# Editing a nanobody against a DUF4097 domain-containing protein

The surface covered by the binder was a row of β-strands and short loops, rich in aspartate, glutamate and threonine, on a DUF4097 domain-containing protein from Bacillus coahuilensis. All structures and outcomes described here were computed, and remain predictions that no experiment has checked.

Target sequence: MDLLQSITAESTTGDIELRPIKGLISTNIRSTTGDIYIKELESQLVSVHATTGDINIKDGQSEEFSLSSTTGDIELVNSLGRVQGNTTTGDILFEGQVGDSLDFNITTGDIFIQTNGTLDEYALQYTTSTGEITVEQKNLSTTVEGNFQHSEGKGPSIRIHSTTGDAVIQ

Starting nanobody: QVQLVESGGGLVQPGGSLRLSCVASGFRDSNHATNWFRQAPGKEREFVAGVMLRNKRAYYADSVKGRFTVSRDDAKNTVYLQMNSLKPEDTGVYYCKRRDRDSGESLWGQGTQVTVSS

This is the structural model for those sequences.
Amino acid sequence: MDLLQSITAESTTGDIELRPIKGLISTNIRSTTGDIYIKELESQLVSVHATTGDINIKDGQSEEFSLSSTTGDIELVNSLGRVQGNTTTGDILFEGQVGDSLDFNITTGDIFIQTNGTLDEYALQYTTSTGEITVEQKNLSTTVEGNFQHSEGKGPSIRIHSTTGDAVIQ
Amino acid sequence: QVQLVESGGGLVQPGGSLRLSCVASGFRDSNHATNWFRQAPGKEREFVAGVMLRNKRAYYADSVKGRFTVSRDDAKNTVYLQMNSLKPEDTGVYYCKRRDRDSGESLWGQGTQVTVSS
């Protein structure tokens, strides 16, 4: 395996599908209009930017995912690493094990996070102007309008900032 | 002008099945995720299941995984919730929710009652 390879892909229109690849140092993907699909990517750094389109990552592994869409959804499934996700208008879905942290920032849209842990294993912070958070986990089931924080100080962190977006944590 | 209407609720015995529909009208595009919530008397609404519109990815609360399935028909602007192996704890009013991308506001339907009783 080559250990010093990087990939850059850009598209003005049309979808970008990245085939499985491992051993990358960096992956940079940019789309103006169109969806981005990444499956089975191993890259030390992953940076994905879409203006209008969804970002979909499945079975990924990275030290850091930096994902941004202006209008579109962000989805990570079974993807391990530190995640920073931003969308202005769109929804965010995360399903899987939380690596070091999830840091999601959304203006308008809803956030769904499903993990294999319990809230006692995470530091959770939800900051919003008009949203509400529903936590449905084994040790806690609650719905709170406005800001919510639950910190145990040891595990990975989940941080969500929204203006009008609601969150569901399971 | 924008509307969500749920239907398909009813009374069913434990172990039975129901299929709920959420019909959306007045939307100019169908790129918005649709989520199902339910509310039992005296309790807060809880998340049940949802589907992202563009890639059709469905996601579920743990309490319904394996029993409920979300699907959609984009030509009819309809999202379905197939509920199998129903339990008394599934009783409640089921709502669909979609966020209006133009205004940023949540739109909720009027709800449809599901009662699972032995």
């Amino acid at each position: 395996m080559d250990l010093l390879q990087s990939i850059t892909a850009e598209s003005t229109t049309g979808d970008i599908e990245l085939r499985p690849i491992k051993g990358l140092i960096s992956t940079n993907i940019r789309s103006t209009t169109g969806d981005i699909y990444i499956k089975e990517l191993e890259s030390q750094l992953v940076s994905v930017h879409a203006t209008t389109g969804d970002i979909n990552i499945k079975d990924g592994q990275s030290e850091e995912f930096s994902l941004s869409s202006t209008t579109g959804d962000i989805e990570l499934v079974n993807s391990l690493g530190r995640v920073q996700g931003n969308t202005t208008t769109g929804d965010i879905l995360f399903e899987g094990q939380v690596g070091d942290s999830l840091d999601f920032n959304i203006t308008t849209g809803d956030i769904f996070i499903q993990t294999n842990g319990t809230l006692d294993e995470y530091a959770l912070q939800y900051t919003t102007s008009t949203g509400e958070i529903t936590v449905e986990q084994k040790n806690l089931s609650t719905t709170v309008e406005g800001n919510f924080q639950h910190s145990e100080g040891k595990g990975p962190s989940i941080r969500i900032h929204s203006t009008t977006g609601d969150a569901v944590i399971q | 002008q924008v509307q969500l209407v749920e239907s398909g609720g009813g009374l069913v015995q434990p172990g039975g099945s129901l299929r709920l529909s959420c019909v959306a009208s007045g939307f100019r595009d169908s790129n918005h995720a649709t989520n199902w919530f339910r509310q039992a008397p005296g309790k807060e609404r809880e998340f049940v299941a949802g589907v992202m519109l563009r890639n059709k990815r469905a996601y579920y609360a743990d309490s319904v995984k394996g029993r409920f399935t979300v699907s959609r028909d984009d030509a009819k602007n309809t999202v379905y919730l197939q509920m199998n192996s129903l339990k008394p704890e599934d009783t409640g009013v089921y709502y669909c929710k979609r966020r209006d991308r133009d205004s940023g506001e949540s739109l909720w339907g009027q709800g449809t009652q599901v009662t699972v009783s032995s």

Numbering runs sequentially along each chain, without an antibody scheme. Every edit was to the binder, and each variant was compared with the parent sequence, the best design up to that point.

1. With Asn55→Ser and Arg57→Tyr in CDR2, the binder's predicted hold on the target tightened. Arg57 had formed salt bridges with target Glu75 and Glu95 and touched Leu93. In a shifted pose, Tyr57 lay against all three plus Val77 and hydrogen-bonded to Glu95. Ser55 bonded to target Glu75, where Asn55 had lacked a steady partner. A ring with a hydroxyl plausibly suited this partly greasy, partly acidic patch, though neither edit was tested alone. Both were carried forward.

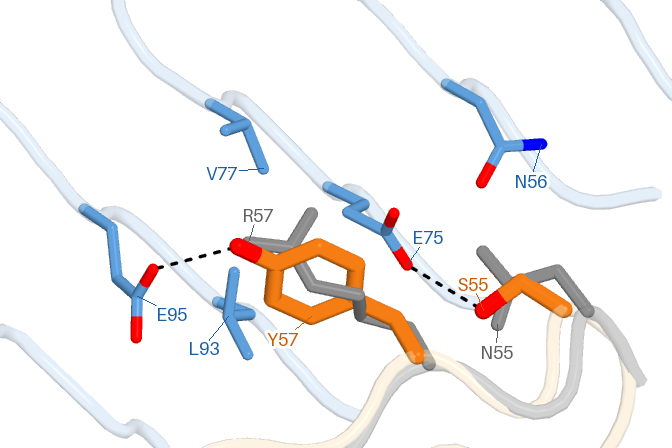
Arg57→Tyr and Asn55→Ser near target Glu75, Val77, Leu93 and Glu95, with old side chains gray, new ones orange and target residues blue. These views use one predicted model apiece and draw its polar contacts as dashes; the text follows the consensus of the predictions, so the two can differ.

2. Ala33→Arg in CDR1 and Arg99→Ser in CDR3 were expected to weaken binding greatly. Ala33 had only grazed target Asp91, whereas Arg99 had paired with target Asp110 and Asp166 and bonded to the Thr164 backbone. The variant could not be placed reliably, so its contacts were unknown, but losing those salt bridges was a plausible cost.

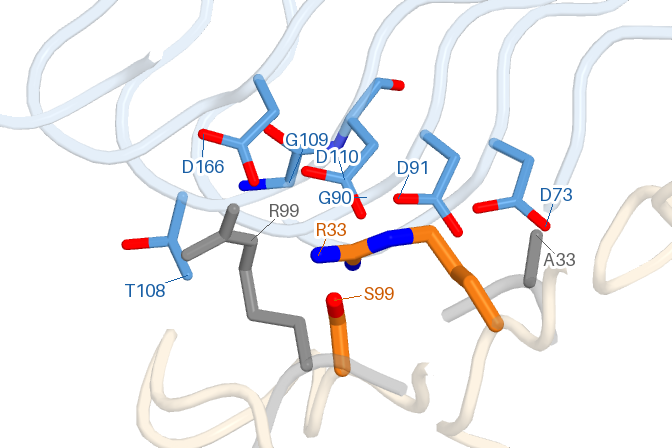
Arg99→Ser and Ala33→Arg laid onto the earlier pose, near target Asp91, Asp110 and Asp166.

3. Given Ser55→Asn in CDR2 and Arg101→Lys in CDR3, the variant was expected to bind far less well than the parent sequence. The binder docked differently, and position 55 traded its hydrogen bond with target Glu75 for one with Asp91. Arg101 had hardly reached target Thr89, while Lys101 paired with Asp110 and bonded to the Thr108 backbone. These new contacts apparently could not replace the old arrangement.

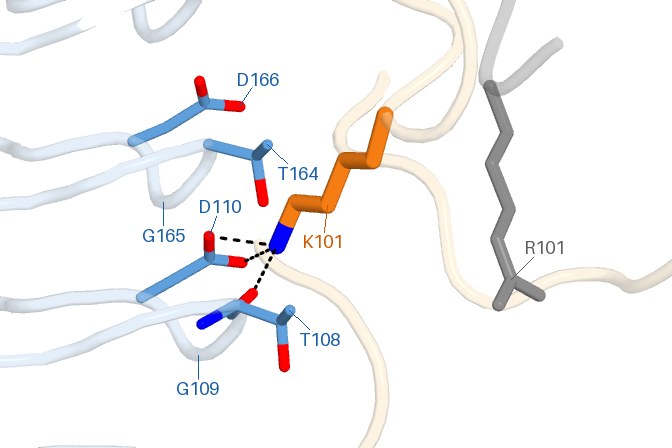
Arg101→Lys near target Thr108 and Asp110, with the old binder laid onto the new pose.

4. The CDR3 substitutions Arg99→His and Ser106→Lys reduced predicted affinity. His99 hydrogen-bonded to target Asp110 and the Gly109 backbone but made neither of arginine's salt bridges. Lys106 turned serine's hydrogen bond with target Asp166 into a salt bridge and reached the Thr130 backbone. Histidine is short and mostly uncharged, and a charge added nearby seemed not to compensate.

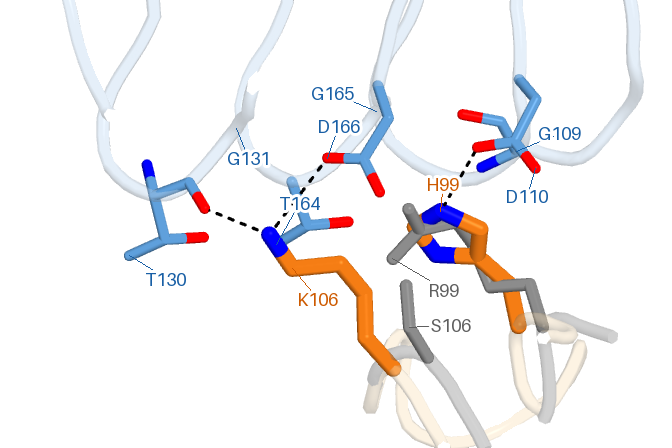
Arg99→His and Ser106→Lys near target Asp110, Thr130 and Asp166.

5. With His32→Val in CDR1 and Arg99→Lys, the modelled grip loosened. His32 had had no steady partner, and Val32 only brushed target Asp91. Lys99 kept the links to target Asp166 and the Thr164 backbone but lost Asp110. Arginine's broad guanidinium group can span two carboxylates more readily than lysine's amine, which may explain the loss, although the valine could have contributed.

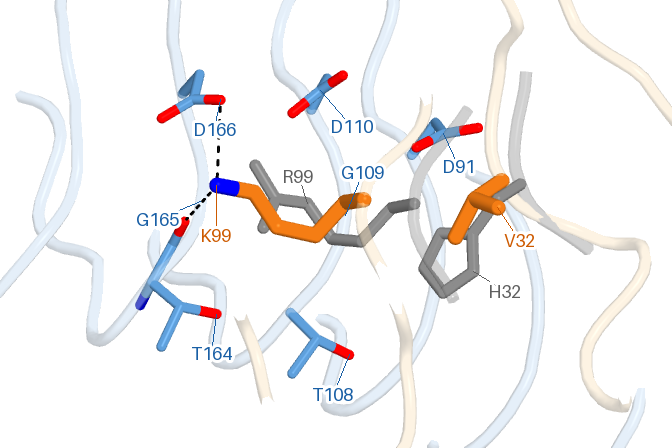
Arg99→Lys and His32→Val near target Asp91, Asp110 and Asp166.

6. Asn31→Thr in CDR1 and Ser106→Gly were expected to leave binding about as it was. Unlike Asn31, Thr31 skimmed the target, around Asp73 and Asp91. Gly106 gave up the hydrogen bond to target Asp166, and the binder's Lys65 and Arg99 lost theirs to target Gln114 and Thr164. Those bonds appeared dispensable, unless the threonine offset their loss. Neither edit was kept.

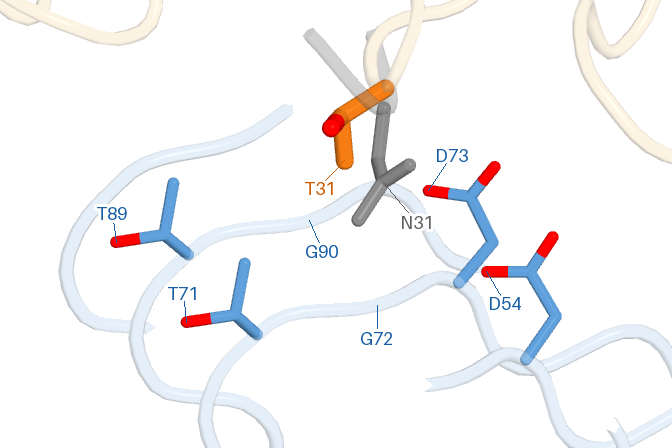
Asn31→Thr near target Gly72, Asp73, Thr89 and Gly90.

7. Given His32→Gly and the CDR2 edit Met52→Ile, the variant was predicted to fall far short of the parent sequence in binding. Met52 had rested on target Asp73, Asp91 and Leu93. In a different pose, Ile52 met target Asp110 and Phe112, and Gly32 scarcely touched Asp110. Glycine may have made CDR1 too flexible, but the two edits could not be separated here.

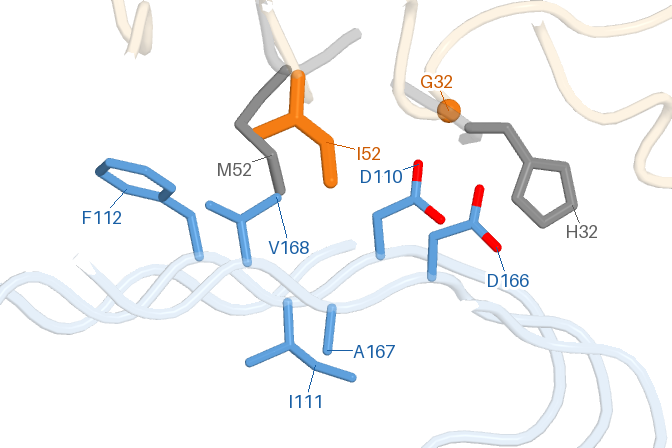
Met52→Ile and His32→Gly near target Asp110 and Phe112, with the old binder laid onto the new pose.

8. The Leu53→Gly substitution in CDR2 enhanced predicted affinity. Both residues only grazed target Asp73, and the binder's Asp62 lost a hydrogen bond to target Gln114, so the contacts did not explain the gain. Glycine may have let the loop bend more comfortably. This variant became the parent sequence.

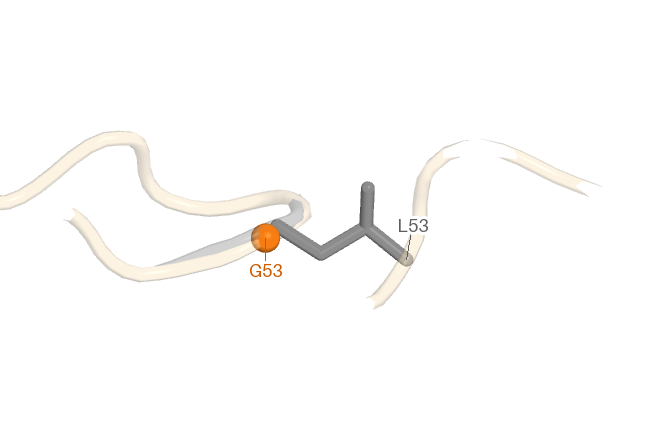
Leu53→Gly, with no target residue close enough to be drawn.

9. With Ala33→Ile and the CDR2 edit Arg54→Lys, the computed hold loosened sharply. Lys54 preserved arginine's salt bridges to target Asp35 and Asp54. Ile33 kept alanine's backbone bond to target Asp91 but also pressed against Asp110, while the binder's Tyr57 lost target Glu95 and its Phe37 lost target Val168. A bulky hydrocarbon between two carboxylates was the likelier problem.

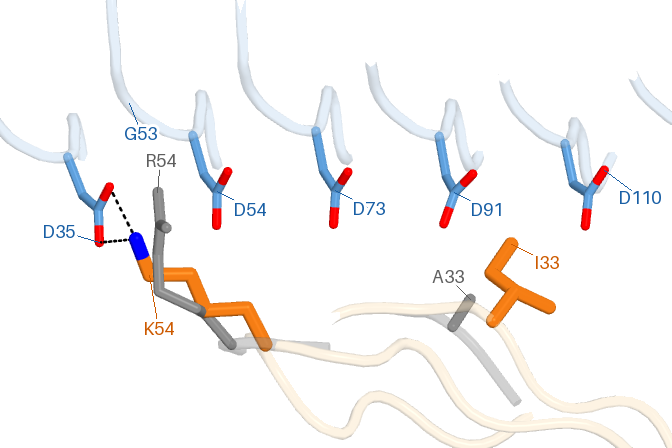
Arg54→Lys and Ala33→Ile near target Asp35, Asp54, Asp91 and Asp110.

10. Lys97→Arg and Gly104→Thr, both in CDR3, were expected to weaken binding. Lys97 had bridged target Asp110 and Asp166, whereas Arg97 bridged Glu132 and Asp166. Thr104 leaned on target Thr164, which glycine had only skimmed, and the binder's Arg101 lost a salt bridge to target Asp91. Keeping the charge was not enough, perhaps because the extra bulk disturbed the loop.

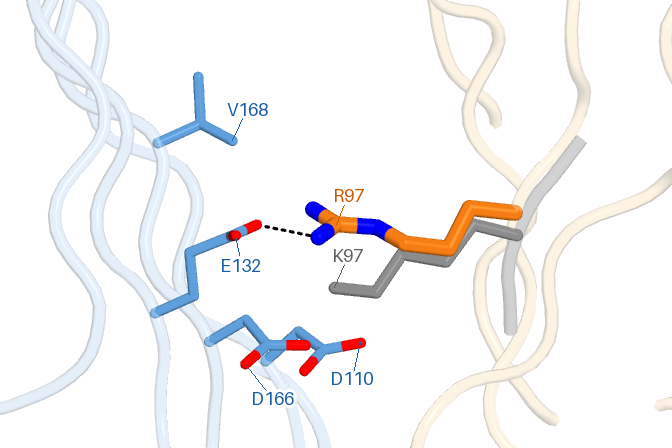
Lys97→Arg near target Asp110, Glu132 and Asp166.

11. Given Ala33→Asn and Tyr57→His, the variant was expected to trail the parent sequence by a wide margin in binding. The pose shifted, and Asn33 bonded to target Asp110 in place of alanine's contacts with Asp91. His57 touched target Leu93 and Phe112 but had left Glu75, Val77 and Glu95. Either the larger residue at 33 or the smaller ring at 57 could have been responsible.

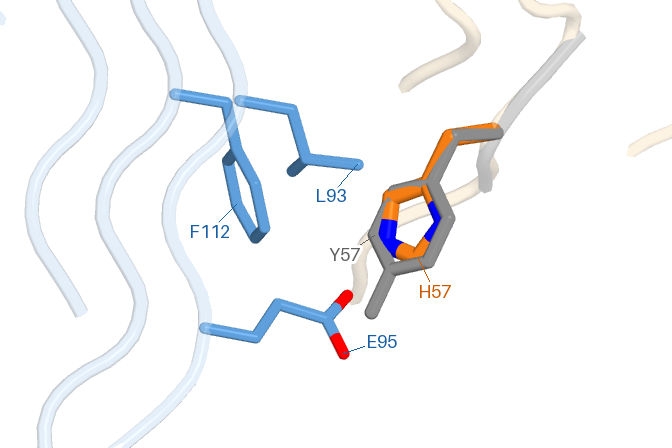
Tyr57→His near target Leu93, Glu95 and Phe112, with the old binder laid onto the new pose.

12. The Tyr57→Trp and Arg99→Gln substitutions greatly reduced predicted affinity. The binder adopted another pose, with Trp57 on target Leu93 and Phe112 and tyrosine's bond to Glu95 gone. Gln99 only brushed target Thr130 and Gly131. Glutamine can donate hydrogen bonds but has no charge, so it was probably a poor replacement for arginine between target Asp110 and Asp166.

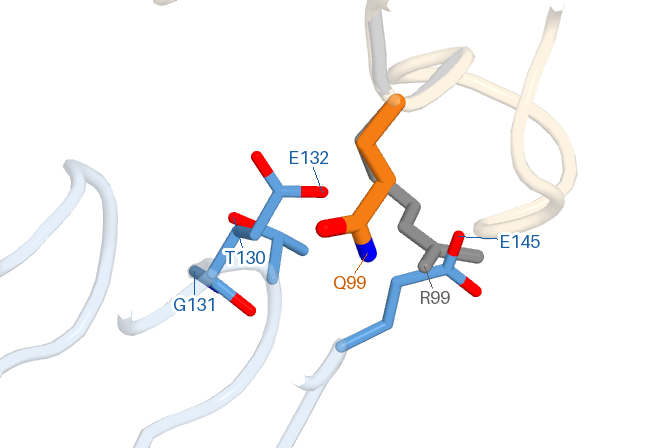
Arg99→Gln near target Thr130 and Gly131, with the old binder laid onto the new pose.

13. With Arg99→Ser and Gly104→Thr, the predicted hold slackened greatly. Ser99 hardly reached target Asp110 and formed no salt bridge, and Thr104 made only a glancing contact with target Thr130, in place of glycine's with Thr108 and Thr164. As the pose shifted, the binder's Phe37 and Phe47 left target Val168 and Phe112. This again suggested that position 99 needed reach and charge.

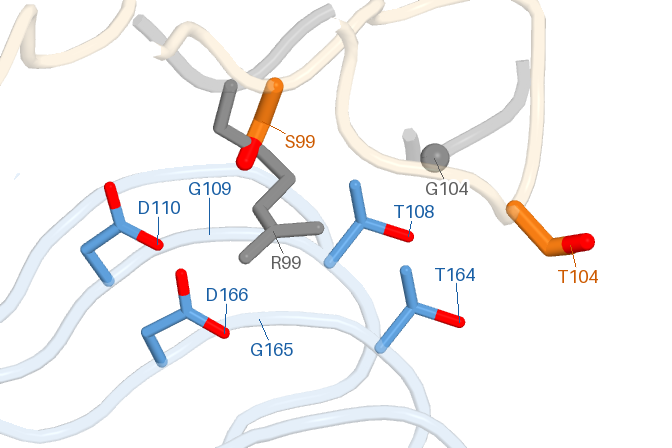
Arg99→Ser and Gly104→Thr near target Asp110, Thr164 and Asp166.

14. Ala33→Ile and Lys97→Pro were expected to weaken binding severely. Ile33 again lay against target Asp110 as well as Asp91. Pro97 had no steady partner, forfeiting lysine's salt bridges to target Asp110 and Asp166, and the binder's Ser106 also lost that second aspartate. Proline removes a backbone NH too, so it may have distorted the base of CDR3.

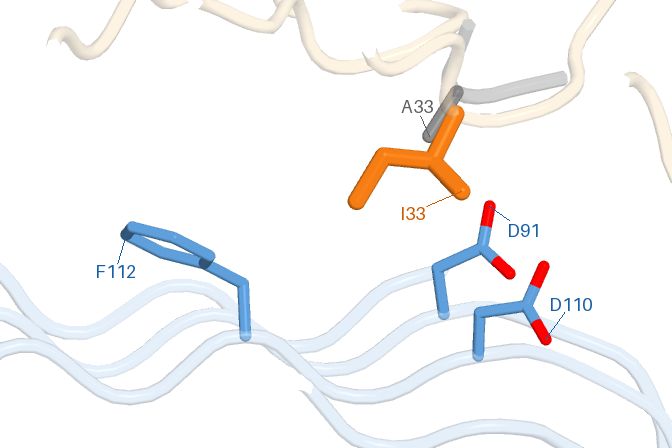
Ala33→Ile near target Asp91, Asp110 and Phe112.

15. Given Arg54→Lys alone, the variant was expected to bind about as well as the parent sequence. Lys54 kept the salt bridge to target Asp54, left Asp35 and touched Asp73. The pose shifted, moving the backbone bond of the binder's Ala33 from target Asp91 to Asp110. Either positive residue apparently served, which pointed to Ile33 as the main liability in variant 9. The parent sequence was retained.

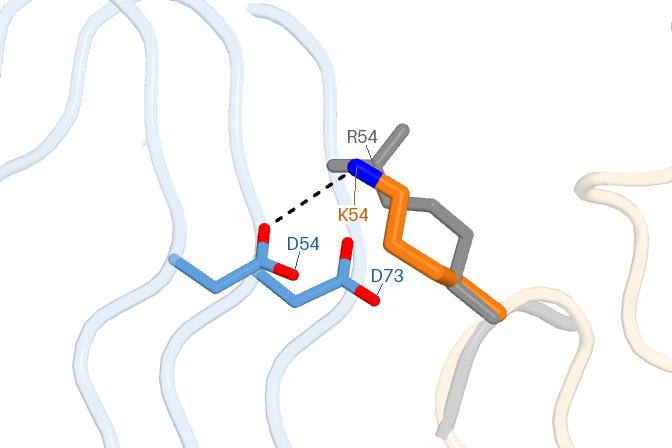
Arg54→Lys near target Asp54 and Asp73, with the old binder laid onto the new pose.

16. The Met52→Ile and Arg54→Lys substitutions together enhanced predicted affinity. In a shifted pose, Ile52 left methionine's partners Asp73 and Leu93 on the target, kept Asp91, and settled against Asp110, Ile111 and Phe112. Lys54 paired with target Asp54 and bonded through its backbone to Asp73. Since lysine alone had been neutral, isoleucine probably supplied the gain in this setting, perhaps through compact packing against the phenyl ring. Variant 7 had also carried it, but with Gly32, Leu53 and Arg54, so context seemed to matter. Both edits were carried forward.

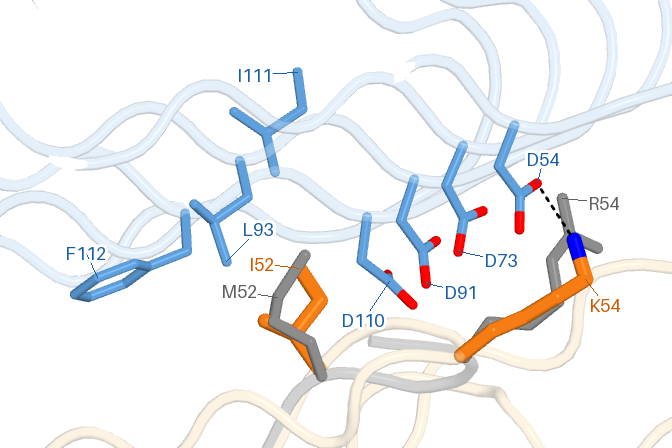
Met52→Ile and Arg54→Lys near target Asp54, Asp73, Ile111 and Phe112, with the old binder laid onto the new pose.

17. With Ser55→Leu and Gly104→Leu, the modelled hold loosened greatly. Leu55 could not make serine's hydrogen bond to target Glu75 and only grazed Asp91. Leu104 rested on target Thr130, which glycine had just skimmed. The pose shifted, and the binder's Ala33 moved from target Asp110 to Asp166. Greasy bulk seemed ill suited to one or both of these polar sites.

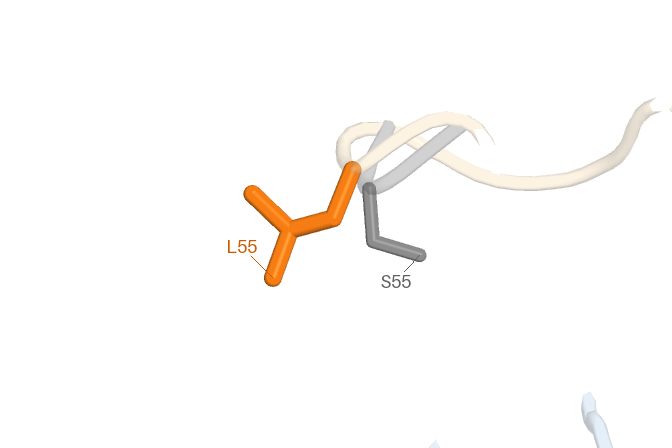
Ser55→Leu with the old binder laid onto the new pose, and no target residue close enough to be drawn.

18. Ile52→Phe and Arg99→His were expected to weaken binding greatly. In a shifted pose, Phe52 left target Asp110, Ile111 and Phe112 and spread over Asp73 to Glu75 and Asp91 to Leu93. Arg99 had by now been paired with target Glu145 and Asp166, whereas His99 merely rested on Thr108 and Gly109. The ring's wider footprint apparently did not offset the lost salt bridges, and may itself have displaced the binder.

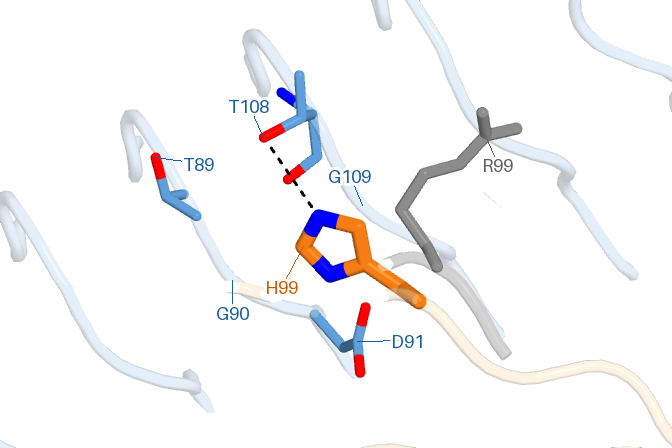
Arg99→His near target Thr108 and Gly109, with the old binder laid onto the new pose.

The best design overall was variant 16, which carried Met52→Ile, Leu53→Gly, Arg54→Lys, Asn55→Ser and Arg57→Tyr, all in CDR2. It had a confidently modelled interface and was predicted to bind far better than the starting nanobody.

Final sequence: QVQLVESGGGLVQPGGSLRLSCVASGFRDSNHATNWFRQAPGKEREFVAGVIGKSKYAYYADSVKGRFTVSRDDAKNTVYLQMNSLKPEDTGVYYCKRRDRDSGESLWGQGTQVTVSS

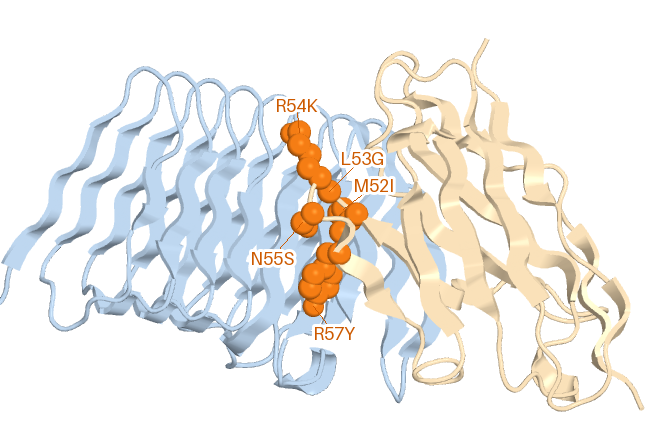
The final complex, with the target pale blue, the binder pale orange and side chains that differ from the start shown as orange spheres.

On this target, the predictions favored long, positive CDR3 side chains facing the carboxylates: Lys97 at target Glu132 and Asp166, Arg99 at Glu145 and Asp166, and Arg101 at Asp91 and Asp110. Every variant that replaced Arg99 fared worse, although each carried a second edit.

Around target Leu93, Ile111 and Phe112, they favored compact hydrophobic packing from Ile52 and aromatic cover from Tyr57 and Tyr59, with the framework's Phe47 nearby on target Thr134 and Glu136. Position 54 suited a positive residue facing target Asp54, and position 55 a small hydroxyl facing target Glu75. Small residues were preferred at Ala33 and Gly53, whose backbones bonded to target Asp110 and Asp91, respectively.

The predictions argued against enlarging positions 33, 55 or 104, removing charge at 97 or 99, and swapping Tyr57 for histidine or tryptophan, though all of these warnings rested on paired edits.